Mutational analysis of a minibinder against a Nocardia DUF4254 protein

A tryptophan, with its broad indole ring, marked the site studied on a DUF4254 domain-containing protein from Nocardia. The binder was a 63-residue, three-helix miniprotein. None of the designs was made or assayed, and all structures and outcomes were computed.

Target sequence: MISSPTELGRQLVLGTGVHPILPDWHALMAAFCGHIGDQPDAHPVTQCARALAETHHAYRGFSQGGLFYIGTCEVLVASIDAWVDLHAPHADRCPRLLGAAVDEMALAQLDANETLRTCRDGRDERVHAAFHRLAILAGRWTDLVAEVVDGQPPFPKDEHR

Starting binder: MFDLQFYLFLLFGNPDLTEKEAEKIAKEAREKIKENYSEEEAKIALEEFEKYYKDYKEYKVKN

Predicted starting complex, target first:
Amino acid sequence: MISSPTELGRQLVLGTGVHPILPDWHALMAAFCGHIGDQPDAHPVTQCARALAETHHAYRGFSQGGLFYIGTCEVLVASIDAWVDLHAPHADRCPRLLGAAVDEMALAQLDANETLRTCRDGRDERVHAAFHRLAILAGRWTDLVAEVVDGQPPFPKDEHR
Amino acid sequence: MFDLQFYLFLLFGNPDLTEKEAEKIAKEAREKIKENYSEEEAKIALEEFEKYYKDYKEYKVKN
């Protein structure tokens, strides 16, 4: 939960001034929106994130969500997982979780934007619920990155799992 | 890189924002729109941002 504008500003600066092993949620959101990830030297995970968002958008509304759509997403998810396995020091703590997390965020981002566009009303509970879910998934991504990069997930105080 | 949807995400995705926090986000969004868009594009983006920010504020009053 972002609880202050100062913390928000610090998060924005950190997301743009450092090239960590994995992109932060801010970079993933930029990739989903098509602002980064198409350059040949872009981070491979941001390239896959952009492609996932493009793929989900392209097949939205198809009643026959064919094997090509499913297979393309599976390849992209597996590519993220393979990159994490190769580069993150503690990748084995979260096997096959990070690619799926990016995929979930890409779908949630698409859903939130579609809900906003369709409702055209920022007072609609559905709009707020869709964006809140995306924020939860962004927090989960941050926790997963900390676990595979640093080996120590940030835990809520009462967590026993 | 700037995206109007990013600032809408910060507003709508954080149910615990205070009025002061929301206004600081809005101030940042307005500055970034002016910074990253041409004058004509910025006008269109600001109108869209202000529409949804007004909706957000009305939602918060209700809830």

In the starting model, binder helix 1 lay against target Trp25, His26 and Phe131, while helix 3 met the target loop from Arg120 to Arg123. Each candidate added mutations to the working design, the best binder so far, and was compared with it.

Candidate 1 carried F6V + A26G + K54N. Binder Phe6 had rested against target Leu12 and His26, while the other two positions had no stable contact. With these mutations present, the predicted hold on the target tightened greatly, and this became the working design. The pose shifted, and Val6 met target Trp25 and His26. The smaller side chain may have let helix 1 settle better, although its contribution was not isolated.

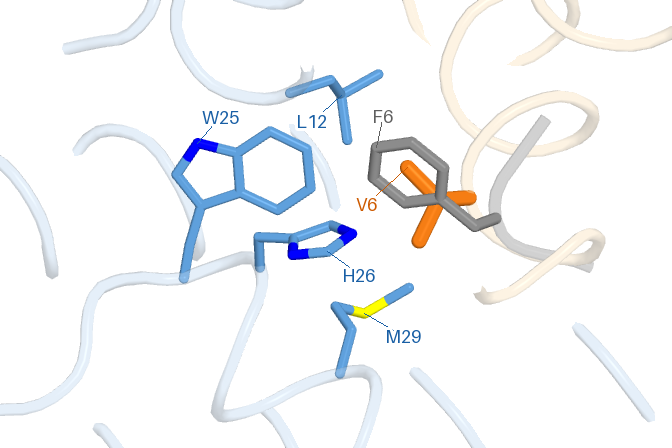
F6V beside target Leu12, Trp25 and His26, with the old side chain gray, the new one orange and target residues blue. In every panel, a dashed line is a polar contact in that particular model; the text goes by what most predictions agree on, which may be fewer bonds.

Candidate 2 introduced F2K + F12Y + Y59V. Binder Phe2 had no lasting contact, Phe12 nestled among target Leu116, Gly122, Val127, His128 and Phe131, and Tyr59 lay against Arg123 and His128 while hydrogen-bonding to Glu125. In short, the prediction was much worse. No reliable pose emerged. A hydroxyl may have suited the largely nonpolar pocket poorly, and valine could not supply tyrosine's hydrogen bond.

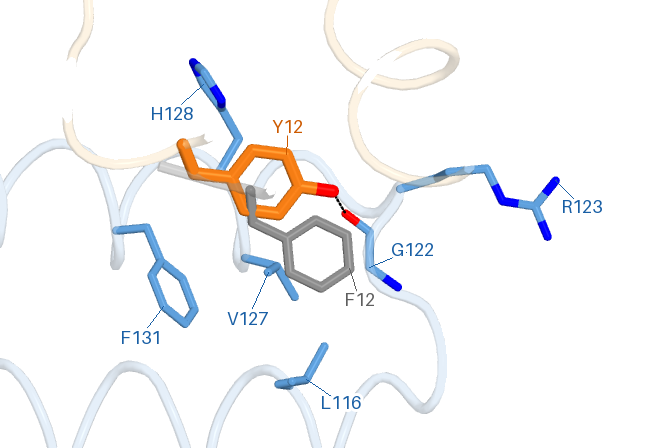
F12Y with target Leu116, Val127, His128 and Phe131.

Candidate 3 combined V6Y + L10I + F12L. Binder Val6 had touched target Trp25 and His26, Leu10 had touched target Leu12, and Phe12 had occupied its pocket. This binder was predicted to engage the target far less readily. Its placement was uncertain, but bulk regained at position 6 and the ring lost at position 12 were plausible causes.

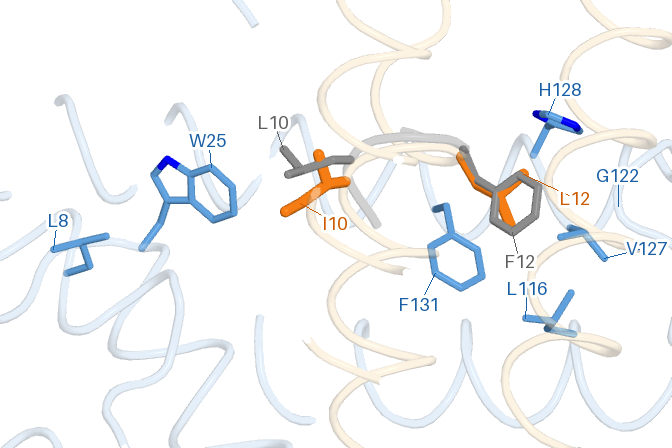
F12L and L10I with target Trp25, Val127, His128 and Phe131.

Candidate 4 carried V6A + F12M + L17N, changing the same Val6 and Phe12 contacts along with binder Leu17, a loop residue without a target partner. It greatly underperformed the working design in the prediction. Ala6 lost contact, and Met12 kept target Val127, His128 and Phe131 but not Leu116, Gly122 or the backbone hydrogen bond to His128. New contacts elsewhere on helix 1 apparently could not offset this thinner packing.

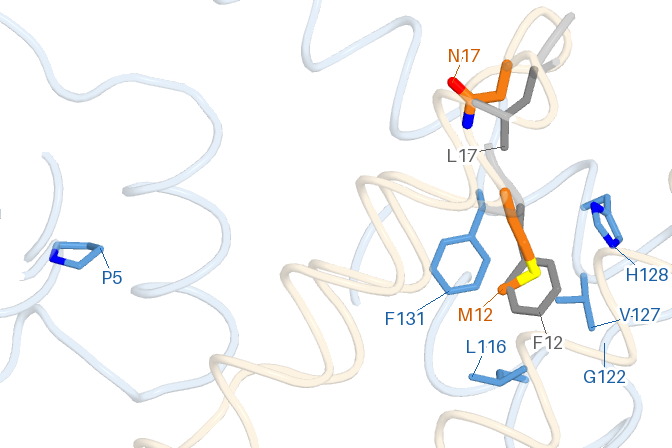
F12M and L17N with target Leu116, Gly122, His128 and Phe131.

Candidate 5 paired D3S + Y59Q. Binder Asp3 had lain against target Cys33 and His35, and Tyr59 against Arg123, Glu125 and His128. With this pair, the modelled grip loosened sharply. No dependable pose was found. Glutamine could form hydrogen bonds but lacked the flat ring that probably suited the target's arginine and histidine.

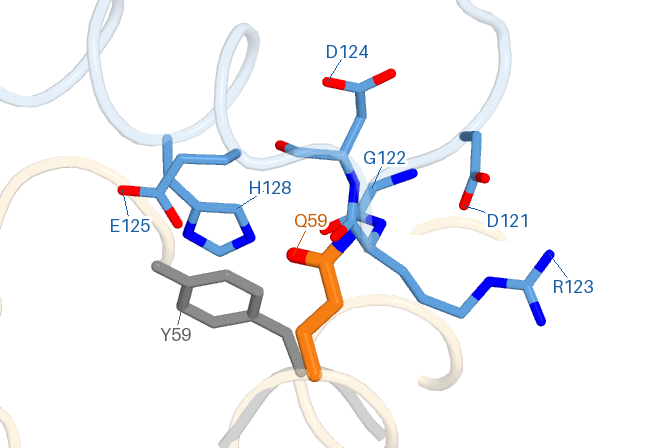
Y59Q overlaid on the earlier pose, with target Arg123, Glu125 and His128.

Candidate 6 introduced V6Y + L8S + D55K. Binder Val6 had met target Trp25 and His26, and Leu8 had grazed Leu116. Binder Asp55 had hydrogen-bonded to the Gly122 backbone and touched Arg123, close to the like-charged Asp121. The computed result was far worse. In a different pose, Tyr6 met target His35, and Lys55 contacted Asp121 and hydrogen-bonded to the backbones of Leu116 and Cys119. Relieving the charge repulsion apparently did not compensate for the original arrangement.

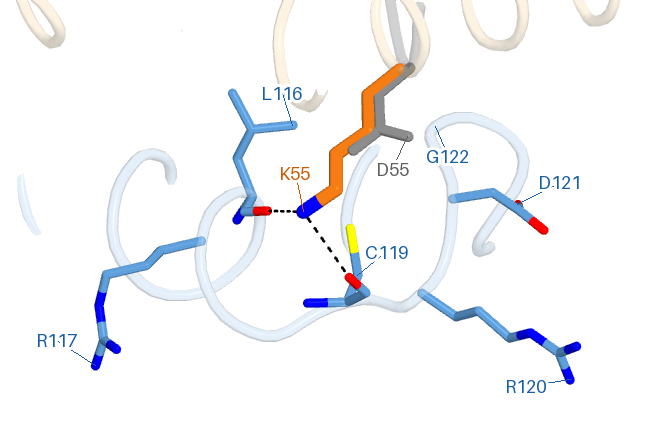
D55K with target Leu116, Cys119 and Asp121, the old binder overlaid on the new pose.

Candidate 7 combined V6Y + G26A + D55E. Binder Val6 and Asp55 had held the contacts just described, and Gly26 had none. Predicted binding fell steeply, and the binder could not be placed with confidence. Glutamate kept the charge, but its extra methylene may have overshot the target's Gly122 backbone, and tyrosine may have crowded Trp25.

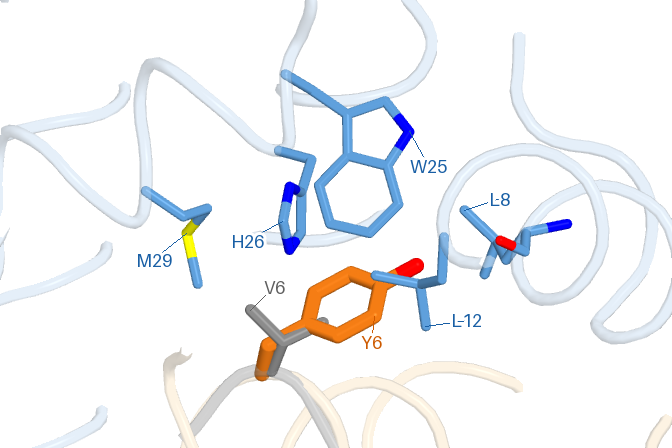
V6Y overlaid on the earlier pose, with target Trp25, His26 and Met29.

Candidate 8 carried D3K + D55E + Y59R. Binder Asp3 had touched target Cys33 and His35, while Asp55 and Tyr59 had both touched Arg123. The binder bearing these changes was predicted to fall far short of the working design. It had no trustworthy pose. Arg59 might have paired with target Glu125, but would also have put positive charge beside Arg123.

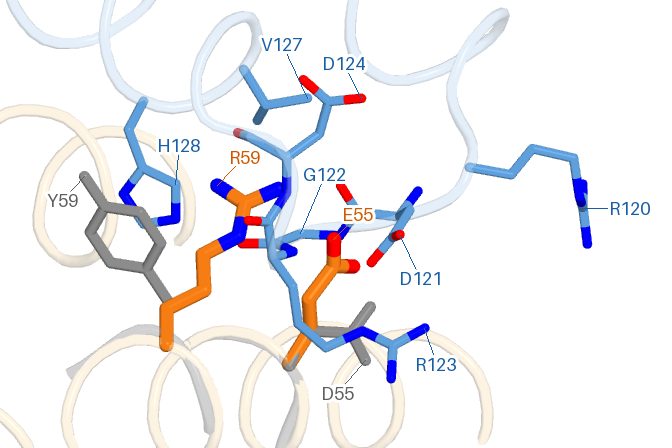
D55E and Y59R overlaid on the earlier pose, with target Gly122, Arg123 and His128.

Candidate 9 introduced L8F + G13K + E28Q. All three binder residues had made only glancing contacts: Leu8 with target Leu116, Gly13 with Phe131, His132 and Ala135, and Glu28 with Val13. With these in place, the expected hold weakened greatly. No clear pose resulted, perhaps because the close approach at position 13 left no room for lysine.

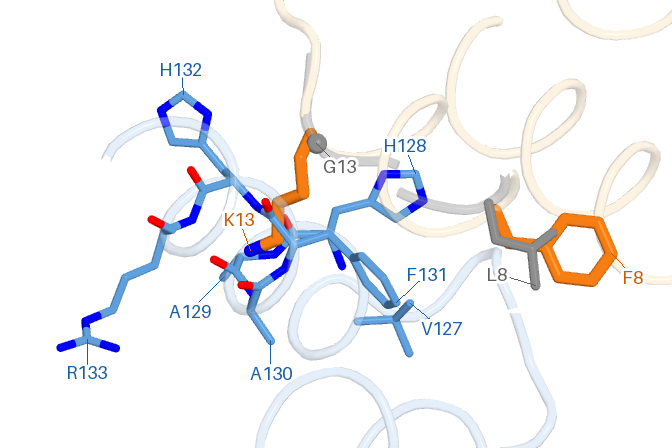
G13K and L8F overlaid on the earlier pose, with target His128, Phe131 and His132.

Candidate 10 paired D3I + E19D. Binder Asp3 had rested on target Cys33 and His35, and Glu19 had no regular partner. The predicted outcome was far better, and both mutations entered the working design. Neither new residue held a contact, but binder Phe2 now lay against target Met29, Ala30 and Cys33, while Val6 left His26. The gain probably came indirectly, from the ring of Phe2 reaching this nonpolar patch.

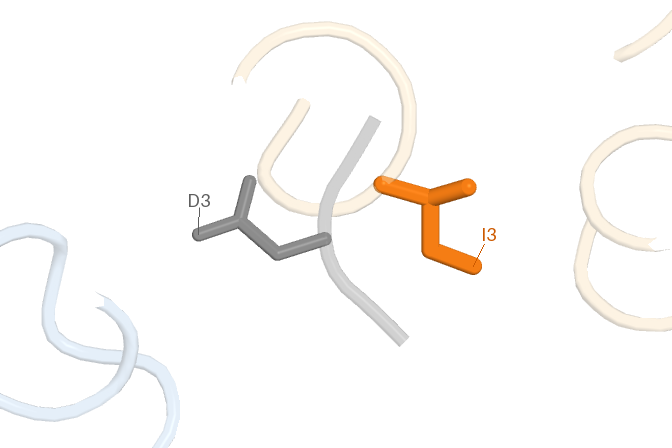
D3I, with the old binder overlaid on the new pose and no target residue near enough to draw.

Candidate 11 combined I3E + K43E + E58D. Binder Ile3 and Lys43 had no persistent contacts, whereas Glu58 had formed a salt bridge with target Arg123. This binder was predicted to bind more readily and became the working design. Asp58 still touched Arg123 without the salt bridge, the other new residues made no steady contact, and Val6 regained target His26. These contacts did not clearly explain the gain.

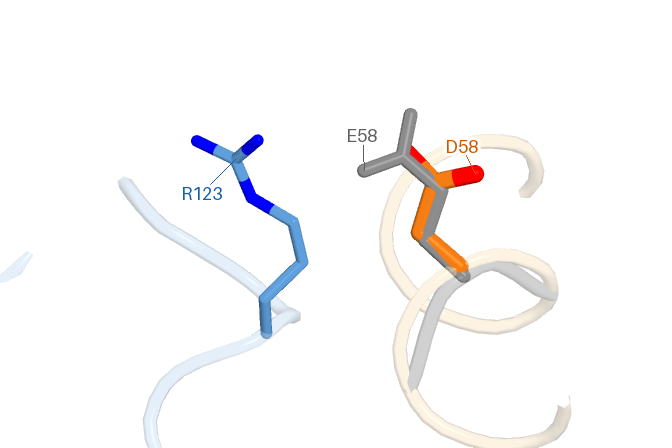
E58D beside target Arg123.

Candidate 12 carried Q5L + Y7F + Y59R. Binder Gln5 had brushed target Cys33, Gln109 and Asn113, Tyr7 had no stable contact, and Tyr59 had met Arg123, Glu125 and His128. In the model it trailed the working design by a wide margin. Its pose was unresolved, as with every earlier replacement of Tyr59, again suggesting a need for that ring and hydroxyl.

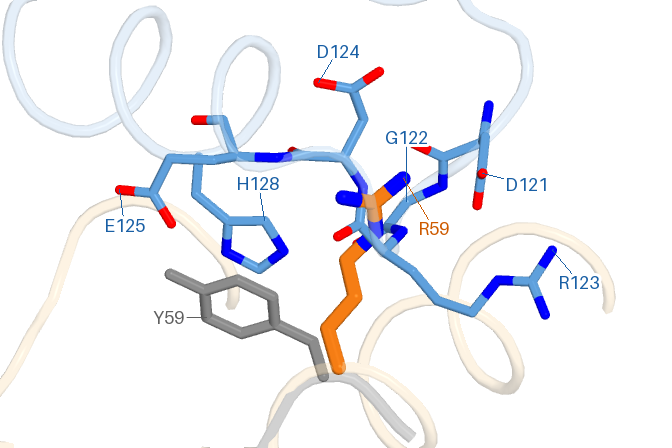
Y59R overlaid on the earlier pose, with target Arg123, Glu125 and His128.

Candidate 13 introduced V6Y + E21K + E28I. Binder Val6 had touched target His26, while the two helix 2 glutamates had no lasting partners. Given these mutations, the predicted hold loosened markedly, and no credible pose remained. Tyrosine at position 6 had now accompanied losses in several backgrounds, consistent with limited space there.

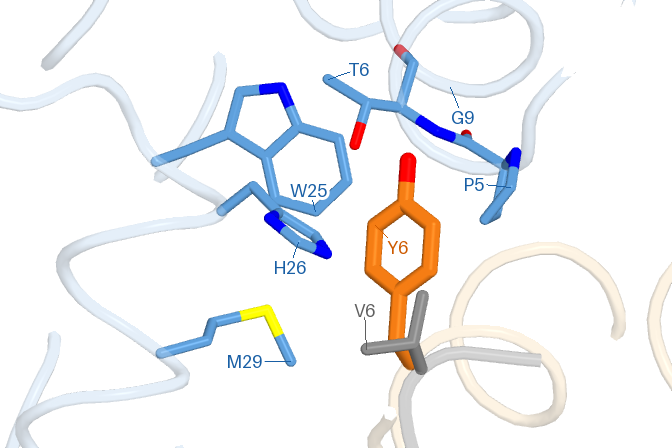
V6Y overlaid on the earlier pose, with target Trp25, His26 and Met29.

Candidate 14 combined F2I + N14G + I25L. Binder Phe2 had covered target His26, Met29, Ala30, Cys33 and His35, Asn14 had no steady partner, and Ile25 had touched target Leu8. The computed verdict was much worse. The binder found no convincing position, possibly because isoleucine could not span the patch that the phenyl ring had covered.

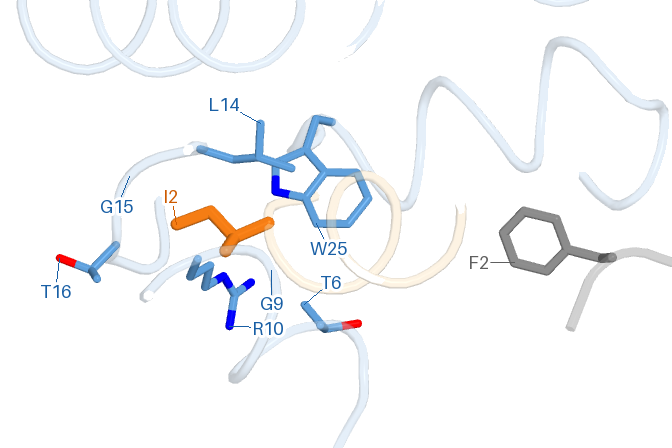
F2I overlaid on the earlier pose, with target Arg10, Leu14 and Trp25.

Candidate 15 carried Y7I + E28L + K51P. Binder Tyr7 and Glu28 had no stable contacts, and Lys51 had hydrogen-bonded to the backbone of target Arg120. The binder was expected to associate far less readily, and its pose was unreliable. Proline probably removed that bond and distorted helix 3.

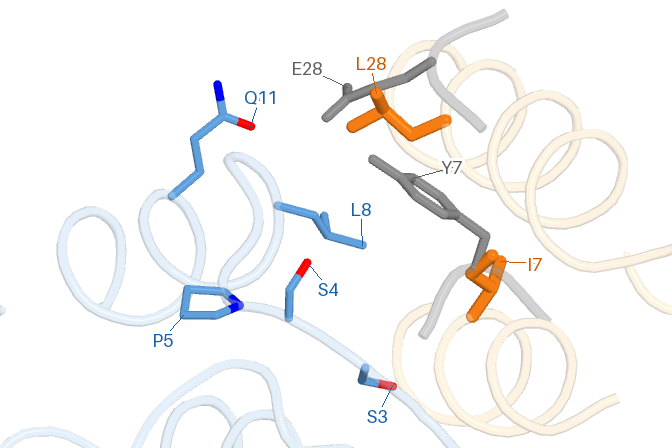
E28L and Y7I with target Pro5, Leu8 and Gln11.

Candidate 16 paired E21R + I25V. Binder Glu21 had no consistent contact, and Ile25 had leaned on target Leu8. The pair was predicted to perform far below the working design, with no well-defined pose. Both valine here and leucine earlier may have fitted Leu8 less well, though neither was tried alone.

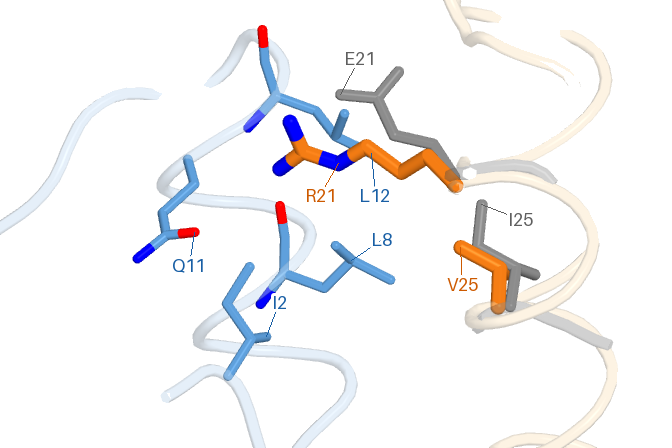
E21R and I25V overlaid on the earlier pose, with target Leu8, Gln11 and Leu12.

Candidate 17 introduced K24R + E28D + D55Q. Binder Lys24 and Glu28 had no enduring contacts, while Asp55 had engaged target Gly122 and Arg123. With these changes, the modelled hold slackened greatly. No pose could be assigned confidently. Like lysine and glutamate before it, glutamine may have been too long for this spot.

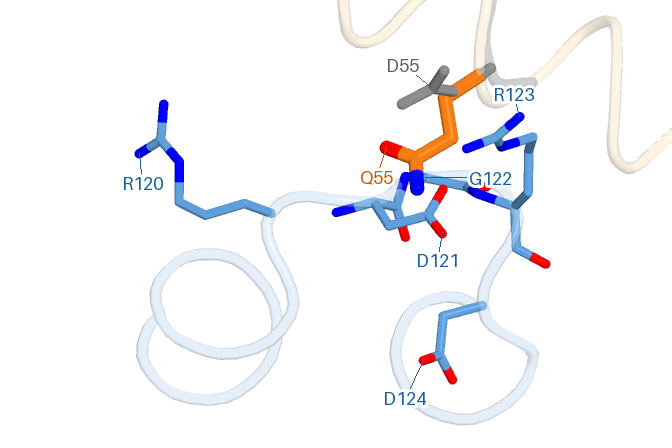
D55Q overlaid on the earlier pose, with target Asp121, Gly122 and Arg123.

The best design was candidate 11, which differed from the start by D3E + F6V + E19D + A26G + K43E + K54N + E58D. It was predicted to bind far better than the starting binder, with a confidently modelled interface.

Final binder: MFELQVYLFLLFGNPDLTDKEAEKIGKEAREKIKENYSEEEAEIALEEFEKYYNDYKDYKVKN

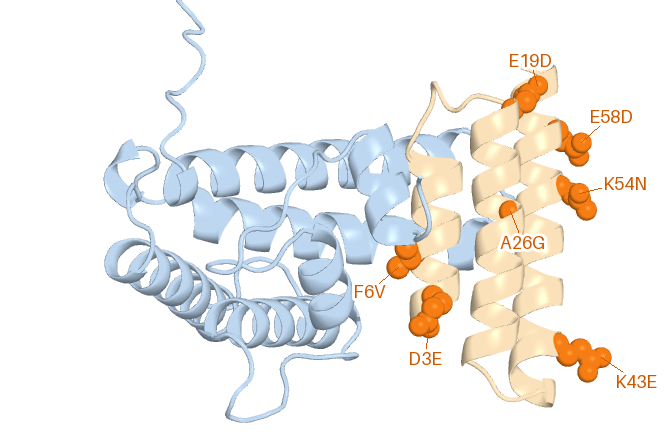
The final complex, with the target pale blue, the binder pale orange and side chains that differ from the start as orange spheres.

Because mutations always came in groups, the preferences at single positions remained inferences. On binder helix 1, the predictions favored phenylalanine at position 2 over target Met29, Ala30 and Cys33, a compact valine at 6 beside His26, and phenylalanine at 12 among Val127, His128 and Phe131. Binder Phe9 and Leu10, both against target Trp25, stayed in every working design, as did Gly13 and the Ile25 that met target Leu8.

On helix 3, the predictions favored Lys51 and a short Asp55 for hydrogen bonds to the target loop's backbone, and Tyr59 for packing on Arg123 and His128 and bonding to Glu125. Binder Tyr52, against target Leu116 and Arg120, was never varied. The salt bridge from position 58 appeared dispensable, and position 3 accepted both isoleucine and glutamate. The predictions argued against tyrosine or alanine at 6, a bulky residue at 13, proline at 51, longer side chains at 55, and the replacements tried for Phe2, Phe12 and Tyr59.